# A nanobody against a DUF6673 domain protein

The nanobody covered a mostly helical surface of a DUF6673 domain-containing protein from Lachnospiraceae, where leucine, valine, methionine and tyrosine side chains lay among charged residues, most of them acidic. All structures and outcomes described here were computed, and none was measured in the laboratory.

Target sequence: MVIHGICLDFALYNADKDTKEKYFRELEKMQHLLKNVPHGNEQEKNKYLCDSIKQMFDSIFGEGAGVEVCGEENDLLLHMDAYEQLVNEQIRQQEQYNGIMERLGSMRKRK

Starting nanobody: DVQLVESGGGLVQPGGSLRLSCAASESISMFLIVAWYRQGPGEQRELVAVIFLPDFEHYADSVKGRFTISRDNAKNMVYLLMSNLRPEDTAVYYCNRGRRPPWGQGTQVTVSS

Predicted structure:
């Protein structure tokens, strides 16, 4: 997939179980983080979210991936957009996988 | 291809309140990012508020404490409740899925005595 011009190897529903485990672990962390954002200064909230999204990308794709995709600045919408594109791609891959499994299930007539 | 339509703008006195509405052509429950922007005369479009699911909200410093972003997934609506309005809040207001074309026509808010 490509996010902000950066090519990322993101295949969750094939033989690569390591990437799938990392992704869902990081997704859970982000969902928790989004419910527990520090109180106060909007600038501090911005930095916290931007750093967390960079860390998510680094964990999944390797050190430096967050900066490559999102830059070094605390551009809030840029980071949120990267996160949304990643989540939407996971959903798209899930739907594609489910469609394959449903077709295989209907081809197996065991009644 | 989700279309967002802004409404609820108007002329209001300083200190007044106004609620802007953003109607989506598709279910907004799948949108992680919904944001309000504004553009004053001769100015660049600037972020006013963003809601990022599940519960993250962020506001421009100039509007924090006065404006509240919210969403109603059942009605496919996003709102911007504006309170204690000031002349500098005068702008065309836009809603968007996080700085993504196409932009709507917006809704004009004019704060003037």
């Amino acid at each position: 997939m490509v996010i902000h011009g950066i090519c990322l190897d993101f295949a969750l529903y094939n033989a690569d179980k390591d990437t799938k485990e990392k992704y869902f672990r990081e997704l859970e962390k982000m969902q928790h983080l989004l419910k527990n954002v520090p109180h106060g200064n909007e600038q501090e909230k911005n930095k916290y979210l931007c750093d967390s999204i960079k860390q998510m990308f680094d964990s999944i794709f390797g050190e430096g991936a967050g900066v490559e995709v999102c830059g070094e600045e605390n551009d809030l919408l840029l980071h949120m957009d990267a996160y949304e594109q990643l989540v939407n791609e996971q959903i798209r891959q899930q739907e594609q996988y489910n469609g394959i499994m449903e077709r295989l299930g209907s081809m197996r007539k065991r009644k | 291809d989700v279309q967002l339509v802004e409404s609820g703008g108007g002329l209001v006195q300083p200190g007044g309140s106004l609620r802007l509405s953003c109607a989506a052509s598709e279910s907004i429950s799948m949108f992680l990012i919904v944001a309000w922007y504004r553009q004053g005369p001769g100015e660049q479009r600037e972020l006013v508020a963003v809601i990022f699911l599940p519960d993250f909200e962020h506001y421009a410093d100039s509007v924090k404490g006065r404006f509240t972003i919210s969403r109603d997934n059942a009605k496919n609506m996003v709102y911007l409740l504006m309170s204690n309005l000031r002349p500098e809040d005068t702008a065309v207001y836009y809603c968007n899925r996080g700085r993504r074309p196409p932009w709507g026509q917006g809704t004009q808010v004019t704060v003037s005595s």

Residues are numbered sequentially along each chain, not by an antibody scheme. Each round mutated the template, the best nanobody up to that point, and was compared with it.

## CDR2 and its neighbors

Round 1 introduced F52V/F56Y. In CDR2, F52 rested against target L34, L49, M80 and Y83, and F56 against target V37, K45, L49, L76 and M80. Predicted binding was much weaker, and no reliable pose emerged. Valine may have left a gap in this hydrophobic patch, or the tyrosine hydroxyl may have been awkward to bury.

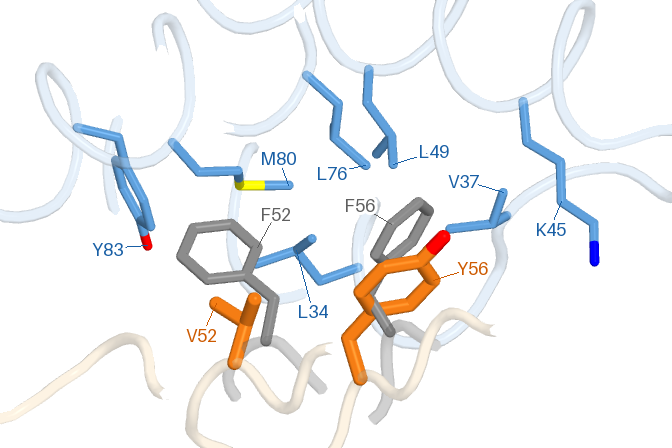
F52V/F56Y near target L34, L49, M80 and Y83, with old side chains in gray, new ones in orange and target residues in blue. In every panel, a dashed line is a polar contact in that particular model; the discussion ignores those that don't recur across predictions.

In round 2, M30R/H58T changed a CDR1 methionine with no steady partner and a CDR2 histidine that touched target E42 and L76 and hydrogen-bonded to the E42 backbone. Predicted binding became stronger, and this design became the template. R30 formed a salt bridge with target E95, while T58 hydrogen-bonded to target E42 and N46 and still touched L76. Either set of polar contacts could have outweighed the packing lost at binder Y37 and P54.

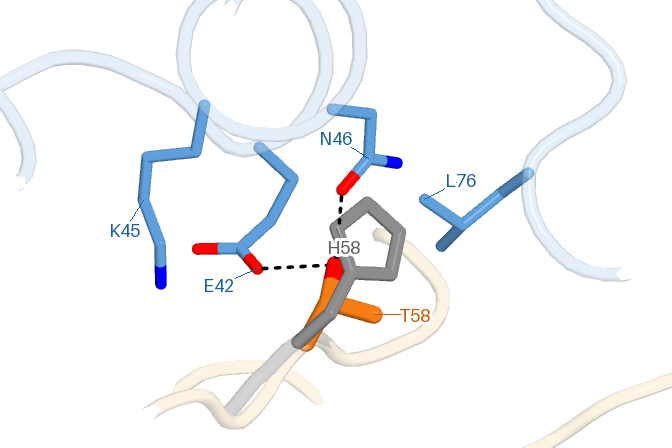
H58T beside target E42, K45, N46 and L76.

Round 3, R30Y/F56P, replaced that arginine and the ring at 56, which now also reached target L34. Predicted binding was far weaker, with no dependable pose. Proline offers little surface and constrains the backbone, so it may have disrupted CDR2, while tyrosine could not form a salt bridge.

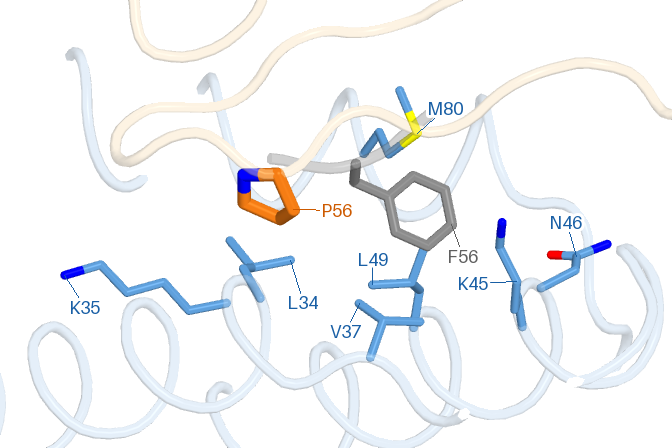
F56P near target L34, V37, K45, L49 and M80.

## CDR1 and the hydrophobic patch

Round 4 tested F31Y/L32I. F31 only grazed target E84, whereas L32 lay against target Y83, E84 and V87 and hydrogen-bonded to E84 through its backbone. Predicted binding was essentially unchanged, and the template stayed. Both new residues repeated the old contacts, suggesting that isoleucine could stand in for leucine.

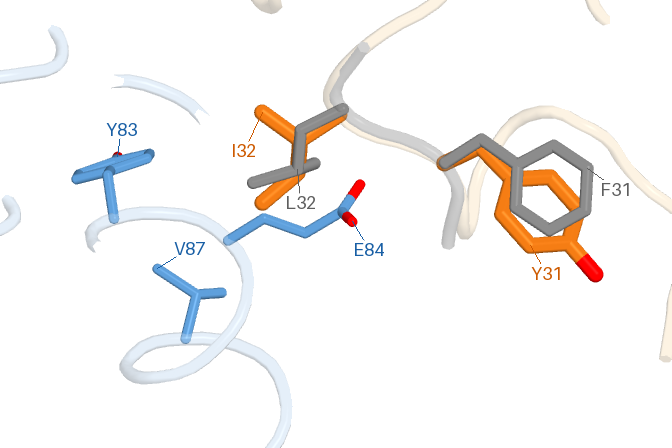
F31Y/L32I beside target Y83, E84 and V87.

With F52L/F56S, round 5 returned to the rings that covered target L34, L49 and M80. The result was much weaker predicted binding and no trustworthy pose. Leucine remained hydrophobic, but together with a small, polar serine it probably covered too little of the patch.

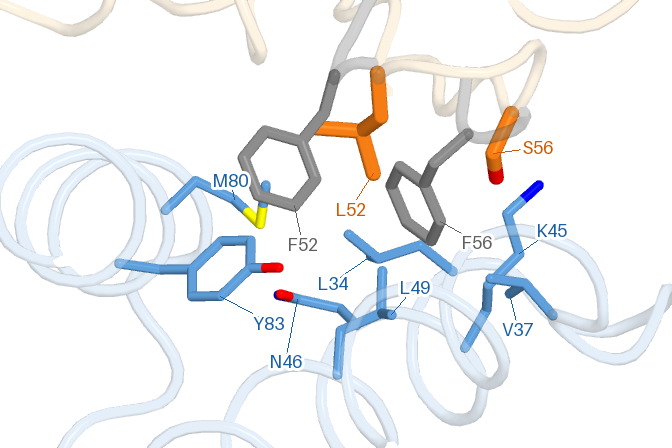
F52L/F56S near target L34, V37, L49, M80 and Y83.

Round 6 applied F31A/L32P to the CDR1 pair beside target E84. Predicted binding weakened. A31 still grazed E84, but P32 no longer reached target Y83 or V87, and the backbone hydrogen bonds from binder positions 32 and 33 disappeared. Proline has no amide hydrogen to donate, making it the likelier cause.

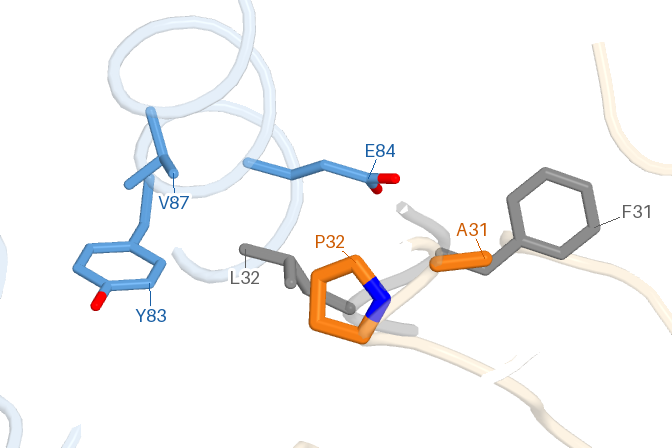
F31A/L32P beside target Y83, E84 and V87.

Round 7, L32F/I33S, changed that leucine along with I33, which contacted target M80, D81 and E84 and made its own backbone hydrogen bond to E84. Binding was predicted to be weaker. F32 kept the leucine's contacts, but S33 only brushed the target, binder F52 shifted away from target L34, and the R30 salt bridge was lost. Serine probably left too little nonpolar bulk against target M80.

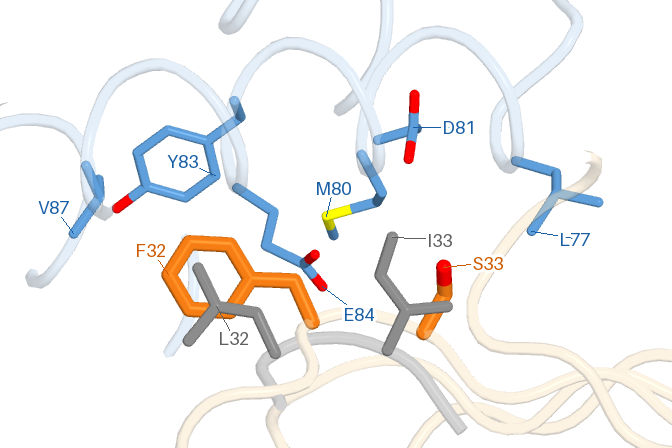
L32F/I33S near target M80, D81, Y83, E84 and V87.

## CDR2, CDR3 and the acidic border

Round 8 combined F56D/R100N, altering the ring over target L49 and M80 and a CDR3 arginine that had paired with target D81 and E84 in the starting design. Predicted binding was far weaker, and no convincing pose was found. Burying an aspartate among hydrophobic residues is costly, and asparagine lacks arginine's charge, so both may have contributed.

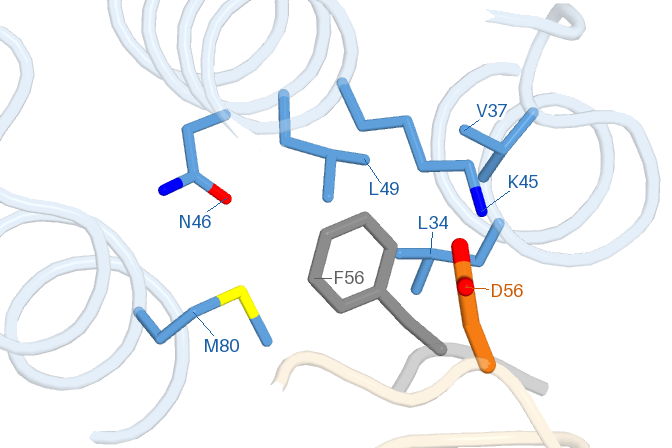
F56D near target L34, V37, K45, L49 and M80.

In round 9, F52M/Y59D replaced the ring beside target Y83 and a CDR2 tyrosine whose backbone hydrogen-bonded to target E42. Again predicted binding was much weaker, without a reliable pose. Flexible methionine may have been a poor substitute for a flat ring, and aspartate may have repelled E42.

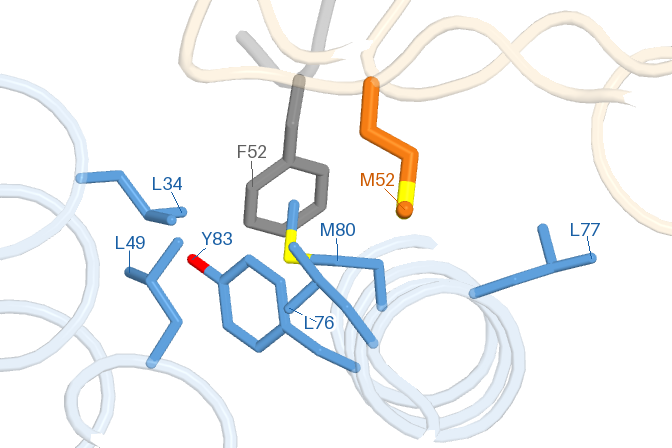
F52M near target L34, L49, M80 and Y83.

Round 10, R30Y/R99I, exchanged two arginines: R30, paired with target E95, and R99 in CDR3, which paired with target D75 and touched L77. Predicted binding was weaker. Y30 found no steady partner, while I99 lay against target L77 and D81. That packing apparently did not compensate for the lost salt bridges.

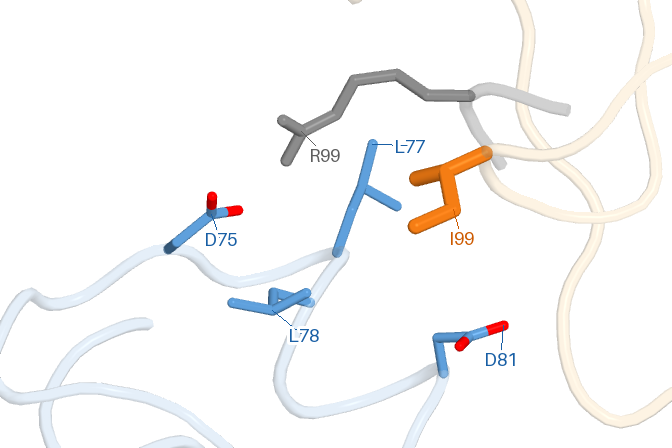
R99I near target D75, L77, L78 and D81.

Round 11 made I28L/I33V in CDR1, where I28 had no steady contact and I33 touched target M80, D81 and E84. Predicted binding stayed about the same, so the template was retained. L28 found no partner either. V33 kept the M80 contact and the backbone bond to E84, which may have been the important features of this position. The R30 salt bridge vanished with no evident net cost.

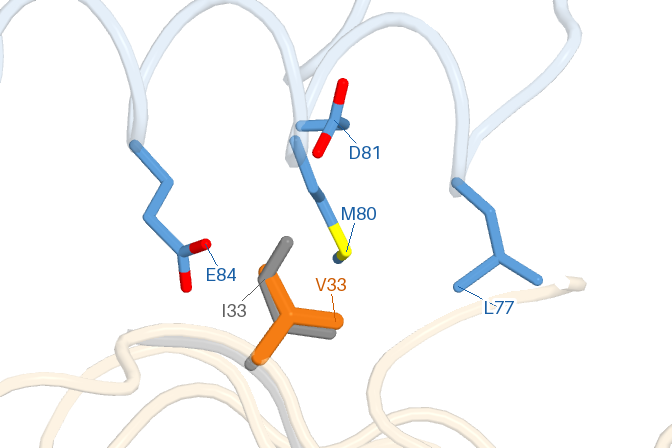
I33V beside target L77, M80, D81 and E84.

Round 12 paired Y59N/R99Y, changing the tyrosine next to target E42 and the arginine that bridged to target D75. Much weaker binding was predicted, and the pose was uncertain. Losing the positive charge may have mattered, as may losing the ring at 59, although a backbone contact alone would not explain a need for tyrosine.

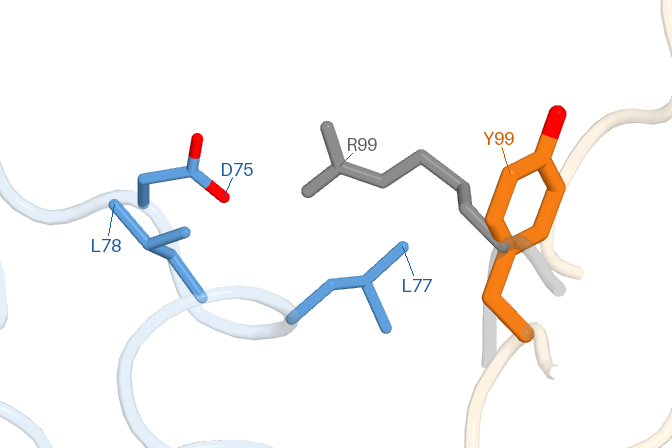
R99Y near target D75, L77 and L78.

## CDR1 along the helix

In round 13, R30V/L32S replaced the partner of target E95 and the leucine against target Y83, E84 and V87. Predicted binding weakened sharply. V30 made no steady contact, S32 only skimmed E84, and binder I33 lost both its packing and its hydrogen bond there. Although binder F31 gained a contact with target V87, the shorter side chains seemed to loosen the loop's hold.

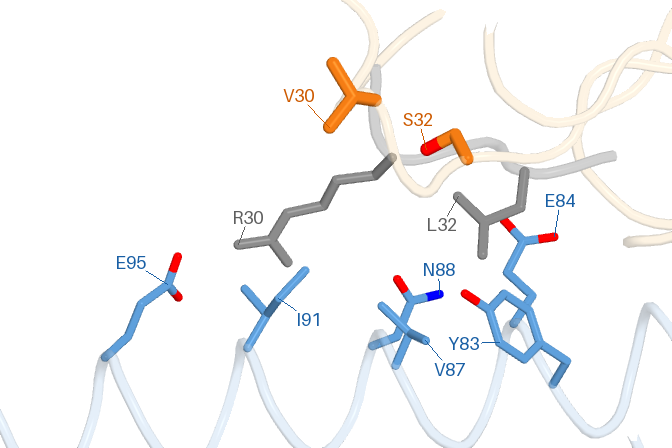
R30V/L32S along target Y83, E84, V87, I91 and E95.

Round 14 tested F31M/I33V, at the ring that grazed target E84 and the isoleucine over target M80. Predicted binding was stronger, and both mutations entered the template. M31 still only grazed E84, and V33 behaved as in round 11. Elsewhere, binder R30 gained packing against target N88 and binder P54 against target L34 and K35, while binder R99 left target L77. Since I33V had appeared in a neutral round, M31 may have helped the loop settle, but it was never tested alone and its own contacts did not explain the gain.

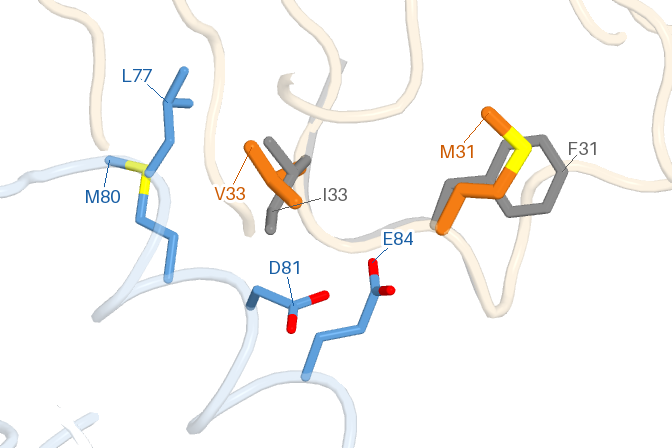
F31M/I33V near target L77, M80, D81 and E84.

Round 15, L32R/E57K, changed the leucine against target Y83, E84 and V87 and a CDR2 glutamate whose backbone hydrogen-bonded to target K45. Predicted binding was far weaker. R32 touched target V87 and hydrogen-bonded to N88, but gave up Y83 and E84, suggesting a poor fit despite the nearby acid. K57 preserved the backbone bond, though its charge may have been unwelcome near target K45.

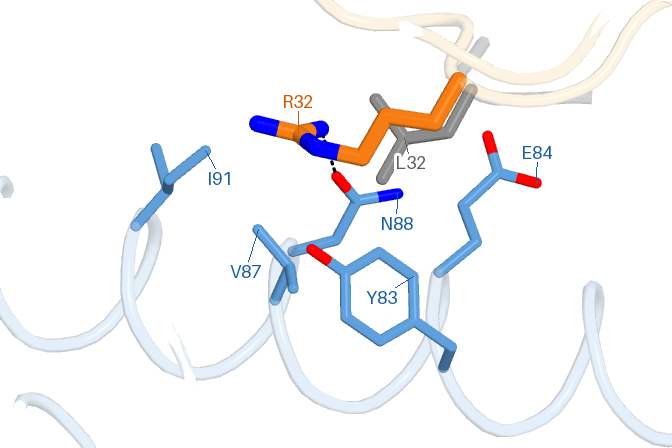
L32R near target Y83, E84, V87 and N88.

## The rim of the interface

Round 16 introduced D55F/E57L, replacing a CDR2 aspartate that leaned on target K35 and the glutamate beside target K45. Weaker binding was predicted. F55 covered target L34 and K35, but binder P54 lost those same contacts, and binder T58 lost its packing on target N46. L57 kept the backbone bond. Removing acidic residues near target lysines may have been unfavorable.

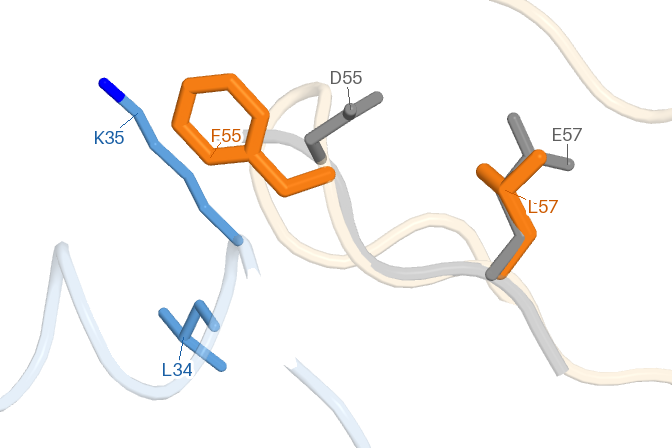
D55F/E57L with target L34 and K35.

In round 17, Y59K/R99S again changed the residues facing target E42 and D75. Predicted binding was much weaker. K59 retained the backbone hydrogen bond, whereas S99 made no steady contact. The missing salt bridge was a plausible cause, but the loss of the tyrosine could not be excluded.

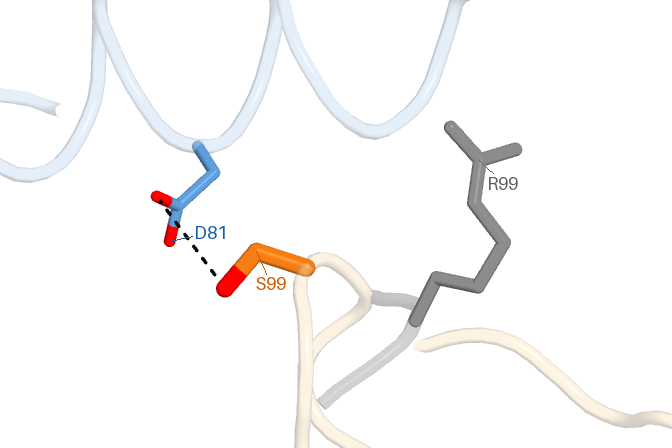
R99S near target D81, with the previous binder overlaid on the new pose.

Round 18, V34L/D55F, combined a change at binder V34, which had no steady contact, with replacement of the aspartate against target K35. Predicted binding was little changed, and the template stayed. The binder's new L34 found no partner, and F55 again took over the contacts of P54, apparently an even trade. This pointed to E57L as the likelier liability in round 16, without proving it.

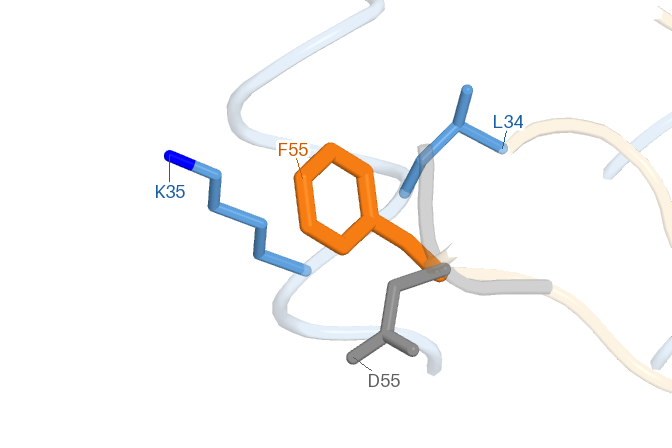
D55F beside target L34 and K35.

## What the target favors

The best design came from round 14 and carried M30R/F31M/I33V/H58T. Its modelled interface was well defined, and its predicted binding was far stronger than that of the starting nanobody.

Final nanobody: DVQLVESGGGLVQPGGSLRLSCAASESISRMLVVAWYRQGPGEQRELVAVIFLPDFETYADSVKGRFTISRDNAKNMVYLLMSNLRPEDTAVYYCNRGRRPPWGQGTQVTVSS

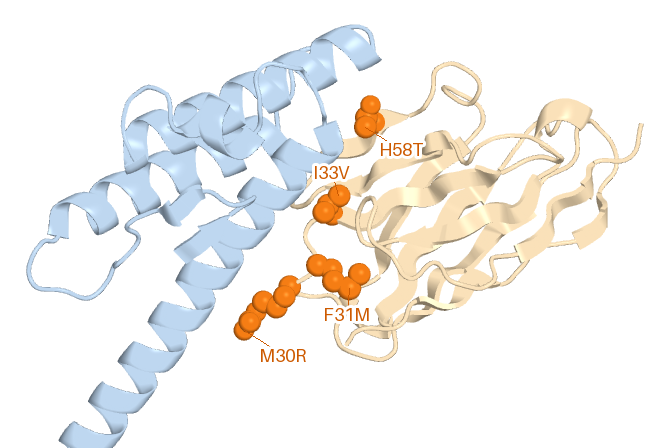
The whole final complex, with the target in pale blue, the binder in pale orange and side chains that differ from the start as orange spheres.

The predictions favored phenylalanines at binder positions 52 and 56, covering the target patch around L34, L49 and M80. Every design that changed either lost its reliable pose, though always with another mutation present. In CDR1, they favored leucine or isoleucine at 32 against target Y83 and V87, and valine or isoleucine at 33 against target M80, with both backbones free to hydrogen-bond to target E84.

Around this core, the favored design placed arginines at binder positions 30, 97, 99 and 100, facing target E95, E84, D75 and D81 respectively, and threonine at 58 beside target E42 and N46. It kept binder E57 and Y59, and had methionine at the lightly engaged position 31. The predictions argued against small or polar side chains on the hydrophobic patch, proline at 32 or 56, arginine at 32, and removing positive charge opposite the target's acidic border.